# Editing a minibinder against DinB

The binder covered a stretch of loop and the neighbouring helices on the damage-inducible protein DinB from Sphingobacteriaceae, a surface that mixes nonpolar side chains with charged ones. Each structure and outcome described here came from a model's prediction, and none was measured.

Target sequence: MKSHFIDLFNYDYWANCLIQQSIDEKPILNPKIENLFSHLLSAQKIWLNRCINKFEKIELWETKSQLKDMMDKNHQDWIKFLNEIKEEDLEKLIHYQNTKGKTFQLALNNILTHLINHNTYHRGQIVQLLKSDRENLPATDYFLWVIKNADN

Starting binder, 89 residues: MSLKDFLSEEQYEELKSMLGGNAEKIFTEAEKVLEEMGDKAEEFMKEFYRHYKRFYEENGGKVTAQEAFKLIQDVKSMVEEKEYLEENQ

Predicted structure:
Amino acid sequence: MKSHFIDLFNYDYWANCLIQQSIDEKPILNPKIENLFSHLLSAQKIWLNRCINKFEKIELWETKSQLKDMMDKNHQDWIKFLNEIKEEDLEKLIHYQNTKGKTFQLALNNILTHLINHNTYHRGQIVQLLKSDRENLPATDYFLWVIKNADN
Amino acid sequence: MSLKDFLSEEQYEELKSMLGGNAEKIFTEAEKVLEEMGDKAEEFMKEFYRHYKRFYEENGGKVTAQEAFKLIQDVKSMVEEKEYLEENQ
């Protein structure tokens, strides 16, 4: 199961890179695109901090290059974390507080599954908003990742 | 509420200059949104200024009135959904 999550997080990074490249191709009028991409990257960082018991205020990103840097760092940090855990840690409960101070607990495998689904959901929203401004939309379906890696 | 309540004089004059002949009608529309947004008005105005300036500069100094009106509504919608997104991470 651990290796499957590592593969899924590598997919997630590949898909986010395609989104980031499309955002950078030319000017974007709709600020929701940048805000949604910032949101999914912030969620990645917030959930990792919860898993490692780190409290950190997430800063707003002001430039496209800051979003790319956050994307790259989030992926590096998540892969490092996933390599360091043991298989049995996937069933371990992570205790955290939400922004209102309420206490929750989730098994690590559910957190990992949530992040993959959450980012896929928001990438879909971003692609729909990009279609008015791009000739070529990024194609981020998981099977495209699988096919490309099987040929390599 | 007025745009001047949320922008420095330099930012206001810069925005007015960038809008050109569209400034009066875009300011009128933005001020309507400020009235609607209550405690979110400051965030709306700062985000509209930031995104308008960025697009203006990236698009070679060309923004149509229609694009500016659309940006007002898109920034309003973005600011309104931020709390939901923060709660649903």

At the start, the binder's third helix lay against the target's Pro27, Ile28 and Leu29 loop and formed salt bridges with its Glu34 and Lys64. The fourth helix ran from the target's Leu29 and Pro31 past Lys32 and Asn35 to His39, where the binder's tail took over. Each trial made one edit to the current lead, initially this starting design, and was compared with it.

## Trial 1: F55I

F55I ranked worse. Phe55, on the binder's third helix, had spread across the target's Pro27, Ile28 and Leu29, whereas isoleucine reached only Leu29. Binder Leu71 also lost its hold on that leucine. Although binder Asn59 picked up the target's Pro27, a branched side chain appeared to be a poor substitute for the broad ring.

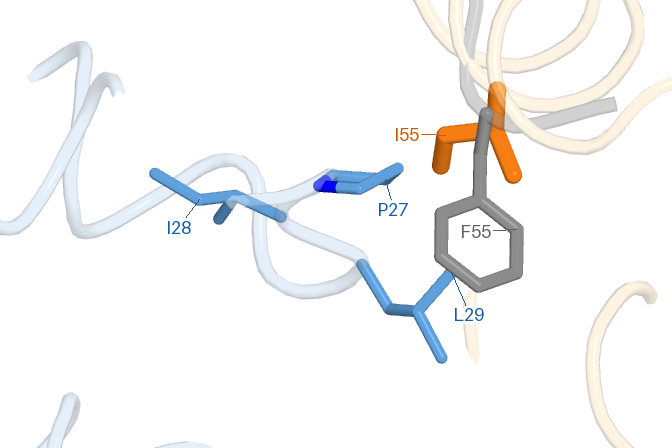
F55I beside the target's Pro27, Ile28 and Leu29, with the old side chain in gray, the new one in orange and target residues in blue. In every panel, a dashed line is a polar contact in that particular model; some don't hold up in repeat predictions, and the text doesn't count them.

## Trial 2: Q89N

Shortening the binder's last residue with Q89N was predicted to be harmless. Glutamine had packed on the target's His39; asparagine moved to Ala43 and added a hydrogen bond to the target's Arg50. The backbone hydrogen bonds to target Trp47 and His114 survived. One small amide seemed to serve as well as the other, and the edit was not kept.

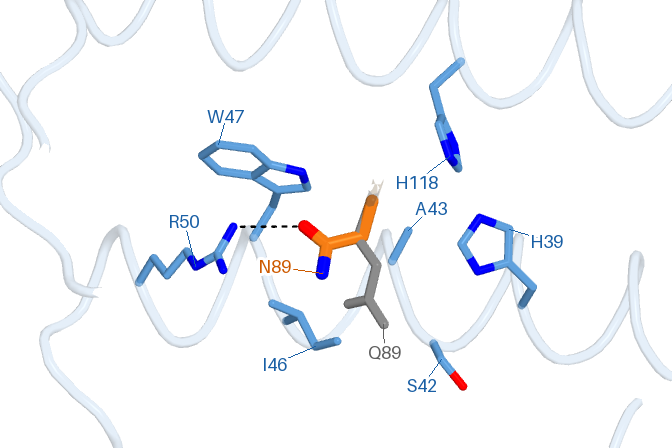
Q89N with the target's His39, Ala43, Trp47 and Arg50.

## Trial 3: L71D

L71D ranked far worse. Leu71, on the binder's fourth helix, had rested on the target's Leu29 and Pro31, and with aspartate the binder could no longer be placed with confidence. A carboxylate is costly to strip of water and would find no partner in those nonpolar side chains, which probably explained the drop.

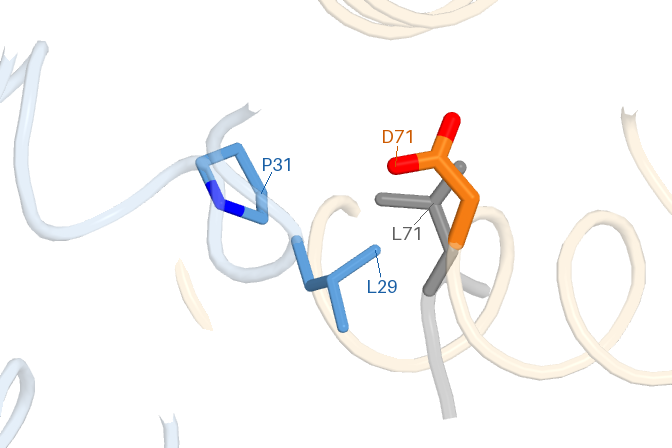
L71D next to the target's Leu29 and Pro31.

## Trial 4: L85A

The ranking hardly moved with L85A. Near the end of the binder's fourth helix, leucine had packed on the target's Leu36 and His39, while alanine only grazed His39. The binder shifted, losing several tail contacts as its Arg50 and His51 reached the target's Glu34. These gains may have offset the losses. The current lead kept leucine.

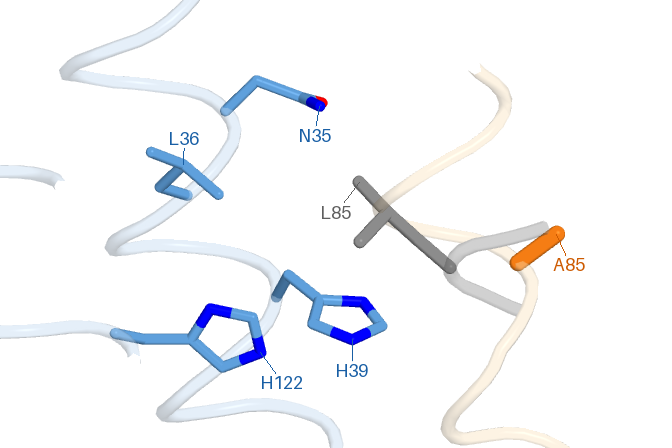
L85A with the target's Leu36 and His39.

## Trial 5: H51G

H51G was predicted to be harmful. His51, on the binder's third helix, had leaned on the target's Pro31, and glycine made no lasting contact. The pose changed: binder Lys46 and Arg50 found salt bridges, but binder Leu85 left the target's Leu36 and His39. Both the missing ring and glycine's tendency to loosen helices could have contributed.

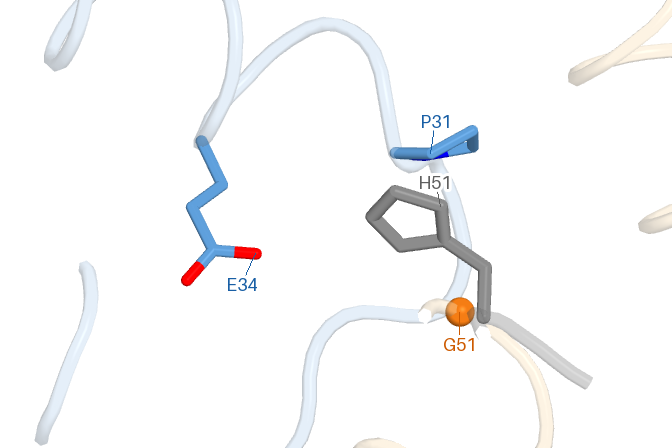
H51G near the target's Pro31 and Glu34.

## Trial 6: E58W

With E58W, the design ranked worse. Glu58, on the binder's third helix, had packed on the target's Pro27 and paired with its Lys64. Tryptophan kept only the proline contact. The binder also moved, and its distant Glu87 lost a salt bridge to the target's Lys100, suggesting that the large ring was hard to accommodate in the original pose.

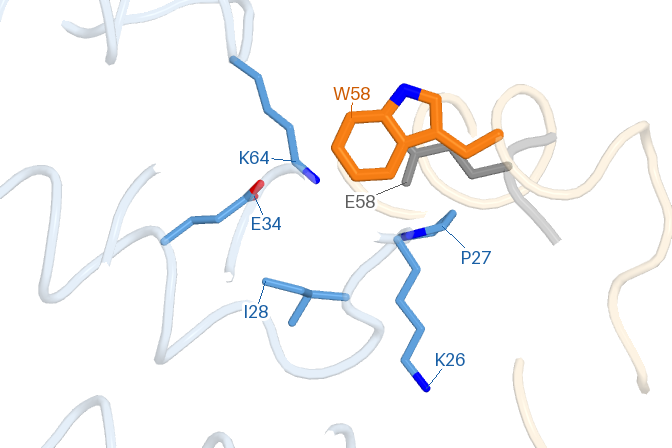
E58W with the target's Pro27, Ile28 and Lys64.

## Trial 7: E58D

E58D left the ranking about the same and was not carried forward. Aspartate still touched the target's Pro27 but no longer formed the salt bridge with its Lys64. That bridge therefore looked dispensable when the side chain stayed small and acidic, and its loss alone was unlikely to explain the tryptophan result.

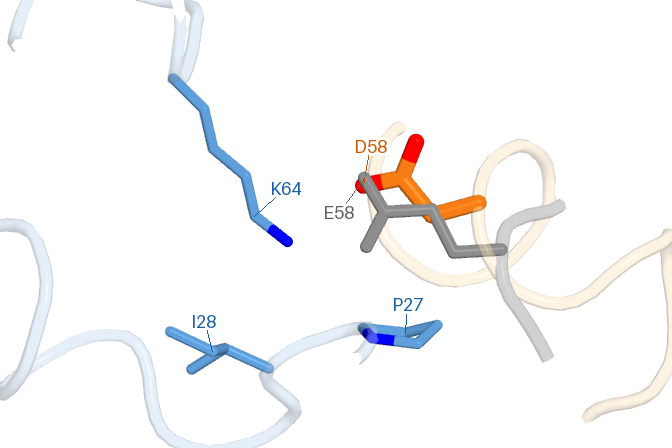
E58D beside the target's Pro27 and Lys64.

## Trial 8: R50I

R50I was predicted to be harmless. The binder's Arg50, on the third helix, had only brushed the target's Trp61 and Glu62, and isoleucine made no consistent contact. With so little contact in this design, the position apparently had little to lose. Arginine stayed.

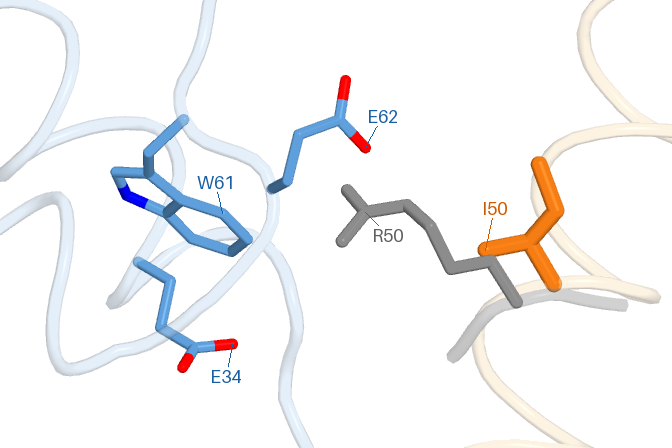
R50I near the target's Glu34, Trp61 and Glu62.

## Trial 9: Q89L

Q89L ranked better and became the current lead. Leucine at the binder's tip kept glutamine's contact with the target's His39 and added its Ala43 and Leu60. The backbone now hydrogen-bonded to the target's Arg50 instead of Trp47 and His114. Since asparagine had changed little here, nonpolar packing was a plausible source of the gain.

Other parts of the interface changed too. The binder's own Arg50 paired with the target's Glu34, binder Val75 met target Pro31, and binder Lys82 met target Trp61, so the benefit may not have been purely local.

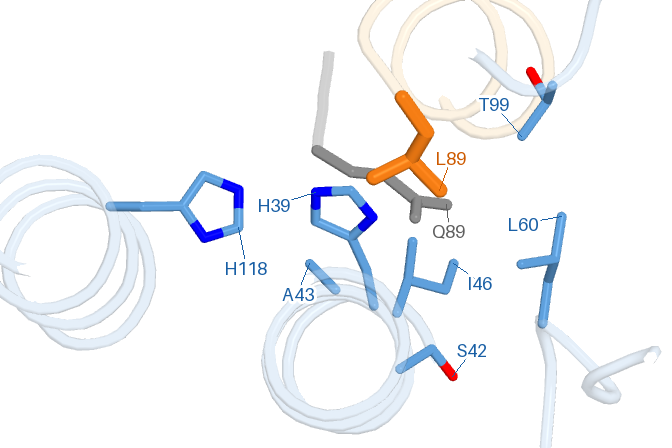
Q89L among the target's His39, Ala43, Ile46 and Leu60.

## Trial 10: L85F

L85F was predicted to be harmful. In the current lead, binder Leu85 lay on the target's His39 and Trp61. Phenylalanine retained both and extended to the target's Leu36 and His122, while binder Glu81 regained a salt bridge with target Lys32. These added contacts did not explain the outcome, though the rigid ring may have been an awkward fit.

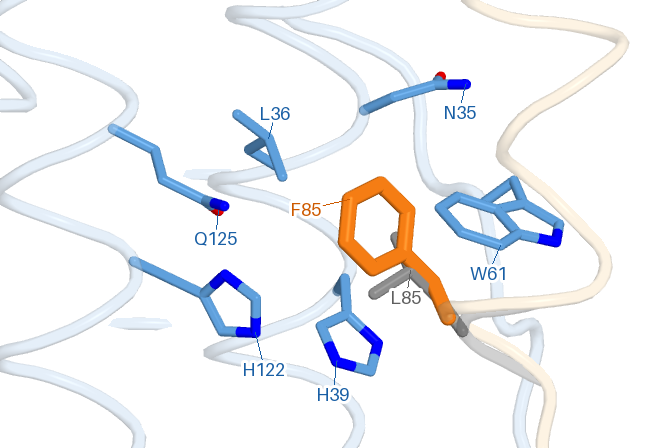
L85F with the target's Leu36, His39, Trp61 and His122.

## Trial 11: F55L

F55L ranked worse. Where the binder's phenylalanine had covered the target's Pro27, Ile28 and Leu29, leucine held no stable contact. Binder Glu67 and Leu71 both came away from target Leu29, and binder Glu58 lost target Lys64. Together with the isoleucine trial, this suggested that the ring's size and flatness mattered beyond its being hydrophobic.

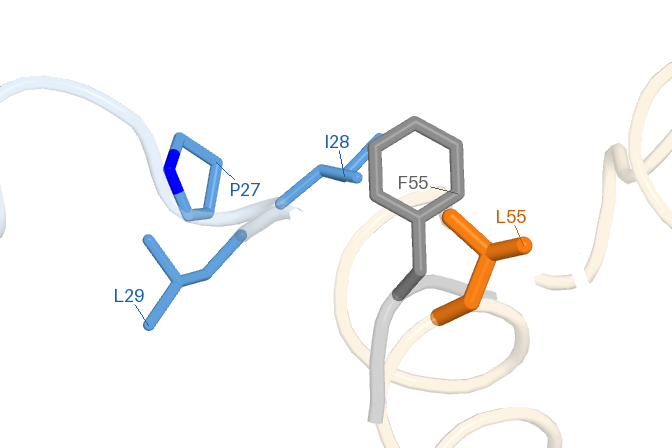
F55L beside the target's Pro27, Ile28 and Leu29.

## Trial 12: R54Q

R54Q was predicted to be helpful and joined Q89L in the current lead. Arg54, on the binder's third helix, had formed a salt bridge with the target's Glu34; glutamine instead packed against the target's Lys64. Binder His51 gained contact with target Glu34, binder Asn59 with target Pro27, and binder Leu89 with target Ile46.

Because the binder's Arg50 already paired with that glutamate, the lost bridge may have been redundant. A neutral side chain should also sit more comfortably beside a lysine than arginine would.

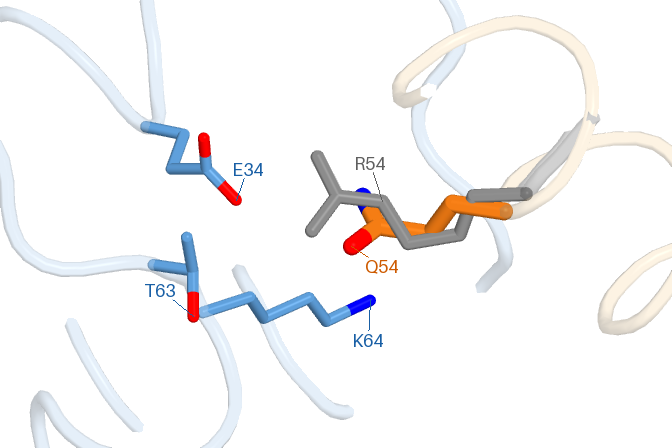
R54Q with the target's Glu34, Thr63 and Lys64.

## Trial 13: K82R

The design ranked better with K82R, which was carried forward. Lys82, on the binder's fourth helix, had packed on the target's Asn35 and Trp61. Arginine preserved that packing and added a hydrogen bond to Asn35. With the charge unchanged, the likely advantage was the guanidinium group, which offers more hydrogen-bond donors and a flat face suited to aromatic neighbours.

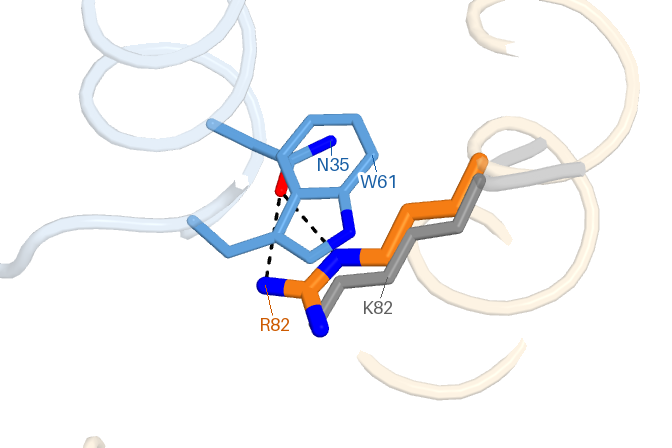
K82R next to the target's Asn35 and Trp61.

## Trial 14: E58F

E58F ranked far worse. Phenylalanine kept glutamate's contact with the target's Pro27 and reached its Ile28, but gave up the bridge to its Lys64. Meanwhile binder Phe55 lost the target's Pro27 and Leu29, and binder His51 lost target Glu34. The new ring seemed to compete with Phe55 for the same loop, displacing packing that earlier trials had marked as valuable.

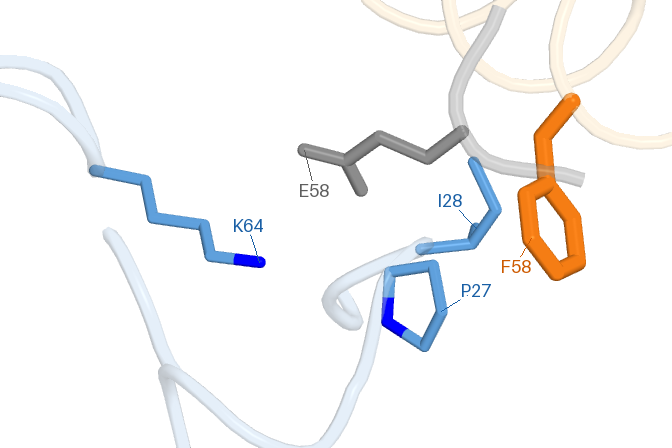
E58F with the target's Pro27, Ile28 and Lys64.

## Trial 15: S77Y

S77Y made no appreciable difference to the ranking. Ser77, on the binder's fourth helix, had hydrogen-bonded to the target's Lys32, and tyrosine found no regular partner. The bond probably contributed little, as is common when water can replace such an interaction. Serine was retained.

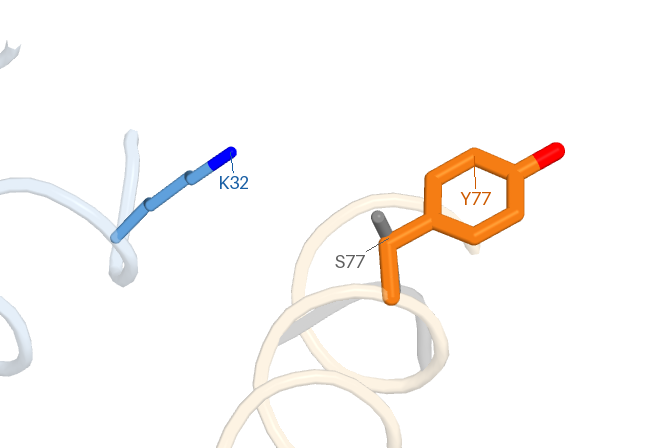
S77Y near the target's Lys32.

## Trial 16: D74Q

D74Q was predicted to be harmless and was not adopted. Asp74, on the binder's fourth helix, had touched the target's Pro31, and the longer, neutral glutamine also reached its Asn30. Binder Leu89 gained a backbone hydrogen bond to target Thr99. Neither addition brought a clear benefit, and the negative charge at position 74 appeared optional.

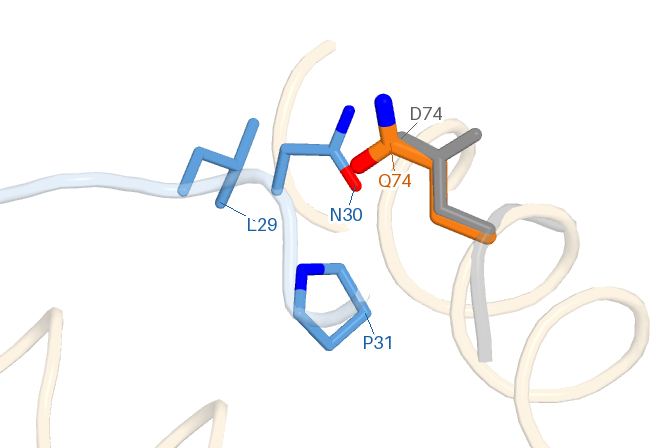
D74Q with the target's Leu29, Asn30 and Pro31.

## Trial 17: E58R

Reversing the charge with E58R ranked worse. Like the binder's glutamate, arginine packed on the target's Pro27, but it replaced the salt bridge with a positive charge close to the target's Lys64. Repulsion was a likely cost. Bulk may also have mattered, since every larger residue tried here had fared worse and only aspartate had been tolerated.

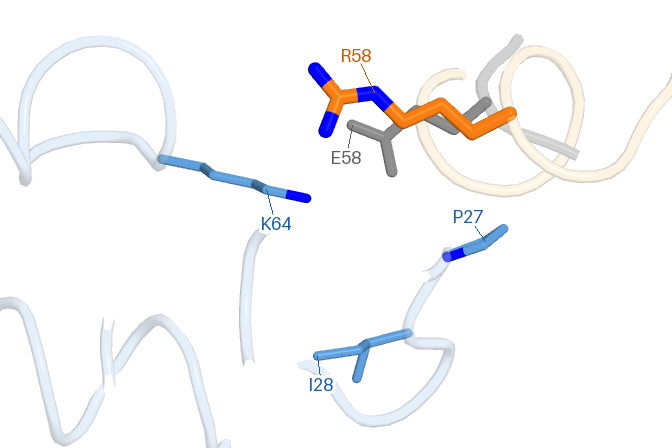
E58R beside the target's Pro27 and Lys64.

## Trial 18: L85G

L85G was predicted to be harmful. Binder Leu85 by then packed on the target's Leu36, His39 and Trp61, whereas glycine scarcely reached His39. Binder Glu86 lost target Trp61, and the hydrogen bond to target Glu34 passed from binder His51 to Gln54. Alanine had been tolerated in the starting design, so either glycine's flexibility loosened the helix end or the leucine had become more important in the edited interface.

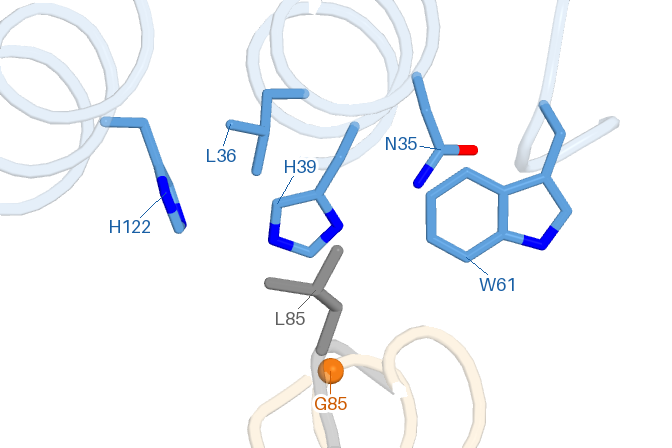
L85G with the target's Leu36, His39 and Trp61.

## The final design

The best design carried Q89L, R54Q and K82R. It ranked far better than the start, and its interface was predicted with confidence.

Final sequence: MSLKDFLSEEQYEELKSMLGGNAEKIFTEAEKVLEEMGDKAEEFMKEFYRHYKQFYEENGGKVTAQEAFKLIQDVKSMVEEREYLEENL

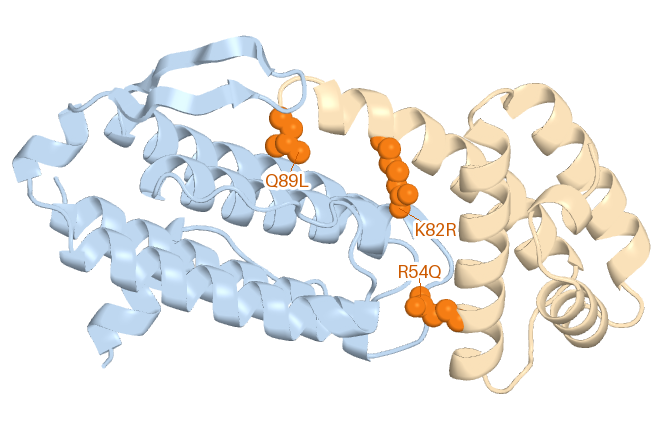
The whole final complex, with the target in pale blue, the binder in pale orange and side chains that differ from the start as orange spheres.

## What the predictions favored against DinB

The predictions favored close packing over the target's Pro27 to Pro31 stretch. On the binder, that meant an aromatic ring at position 55, nonpolar Leu71 against the target's Leu29 and Pro31, and His51 beside its Pro31 and Glu34. Smaller aliphatic residues at 55, an acid at 71 and glycine at 51 were all disfavored.

Toward the binder's tail, they favored leucine at 89 against the target's Ala43 and Ile46, and arginine at 82 against its Asn35 and Trp61. Leucine suited binder position 85, where phenylalanine and glycine ranked worse and alanine was tolerated in the starting design.

Near the target's Lys64, the preferred residues were neutral glutamine at binder position 54 and an acid at 58, where large rings and a positive charge were best avoided. Binder positions 74 and 77 tolerated the edits tried, as did 50, although it was tested only before its arginine paired with the target's Glu34 in the current lead. Overall, the predictions favored side chains that fitted without disturbing their neighbours, and an extra contact or salt bridge did not by itself make a design rank better.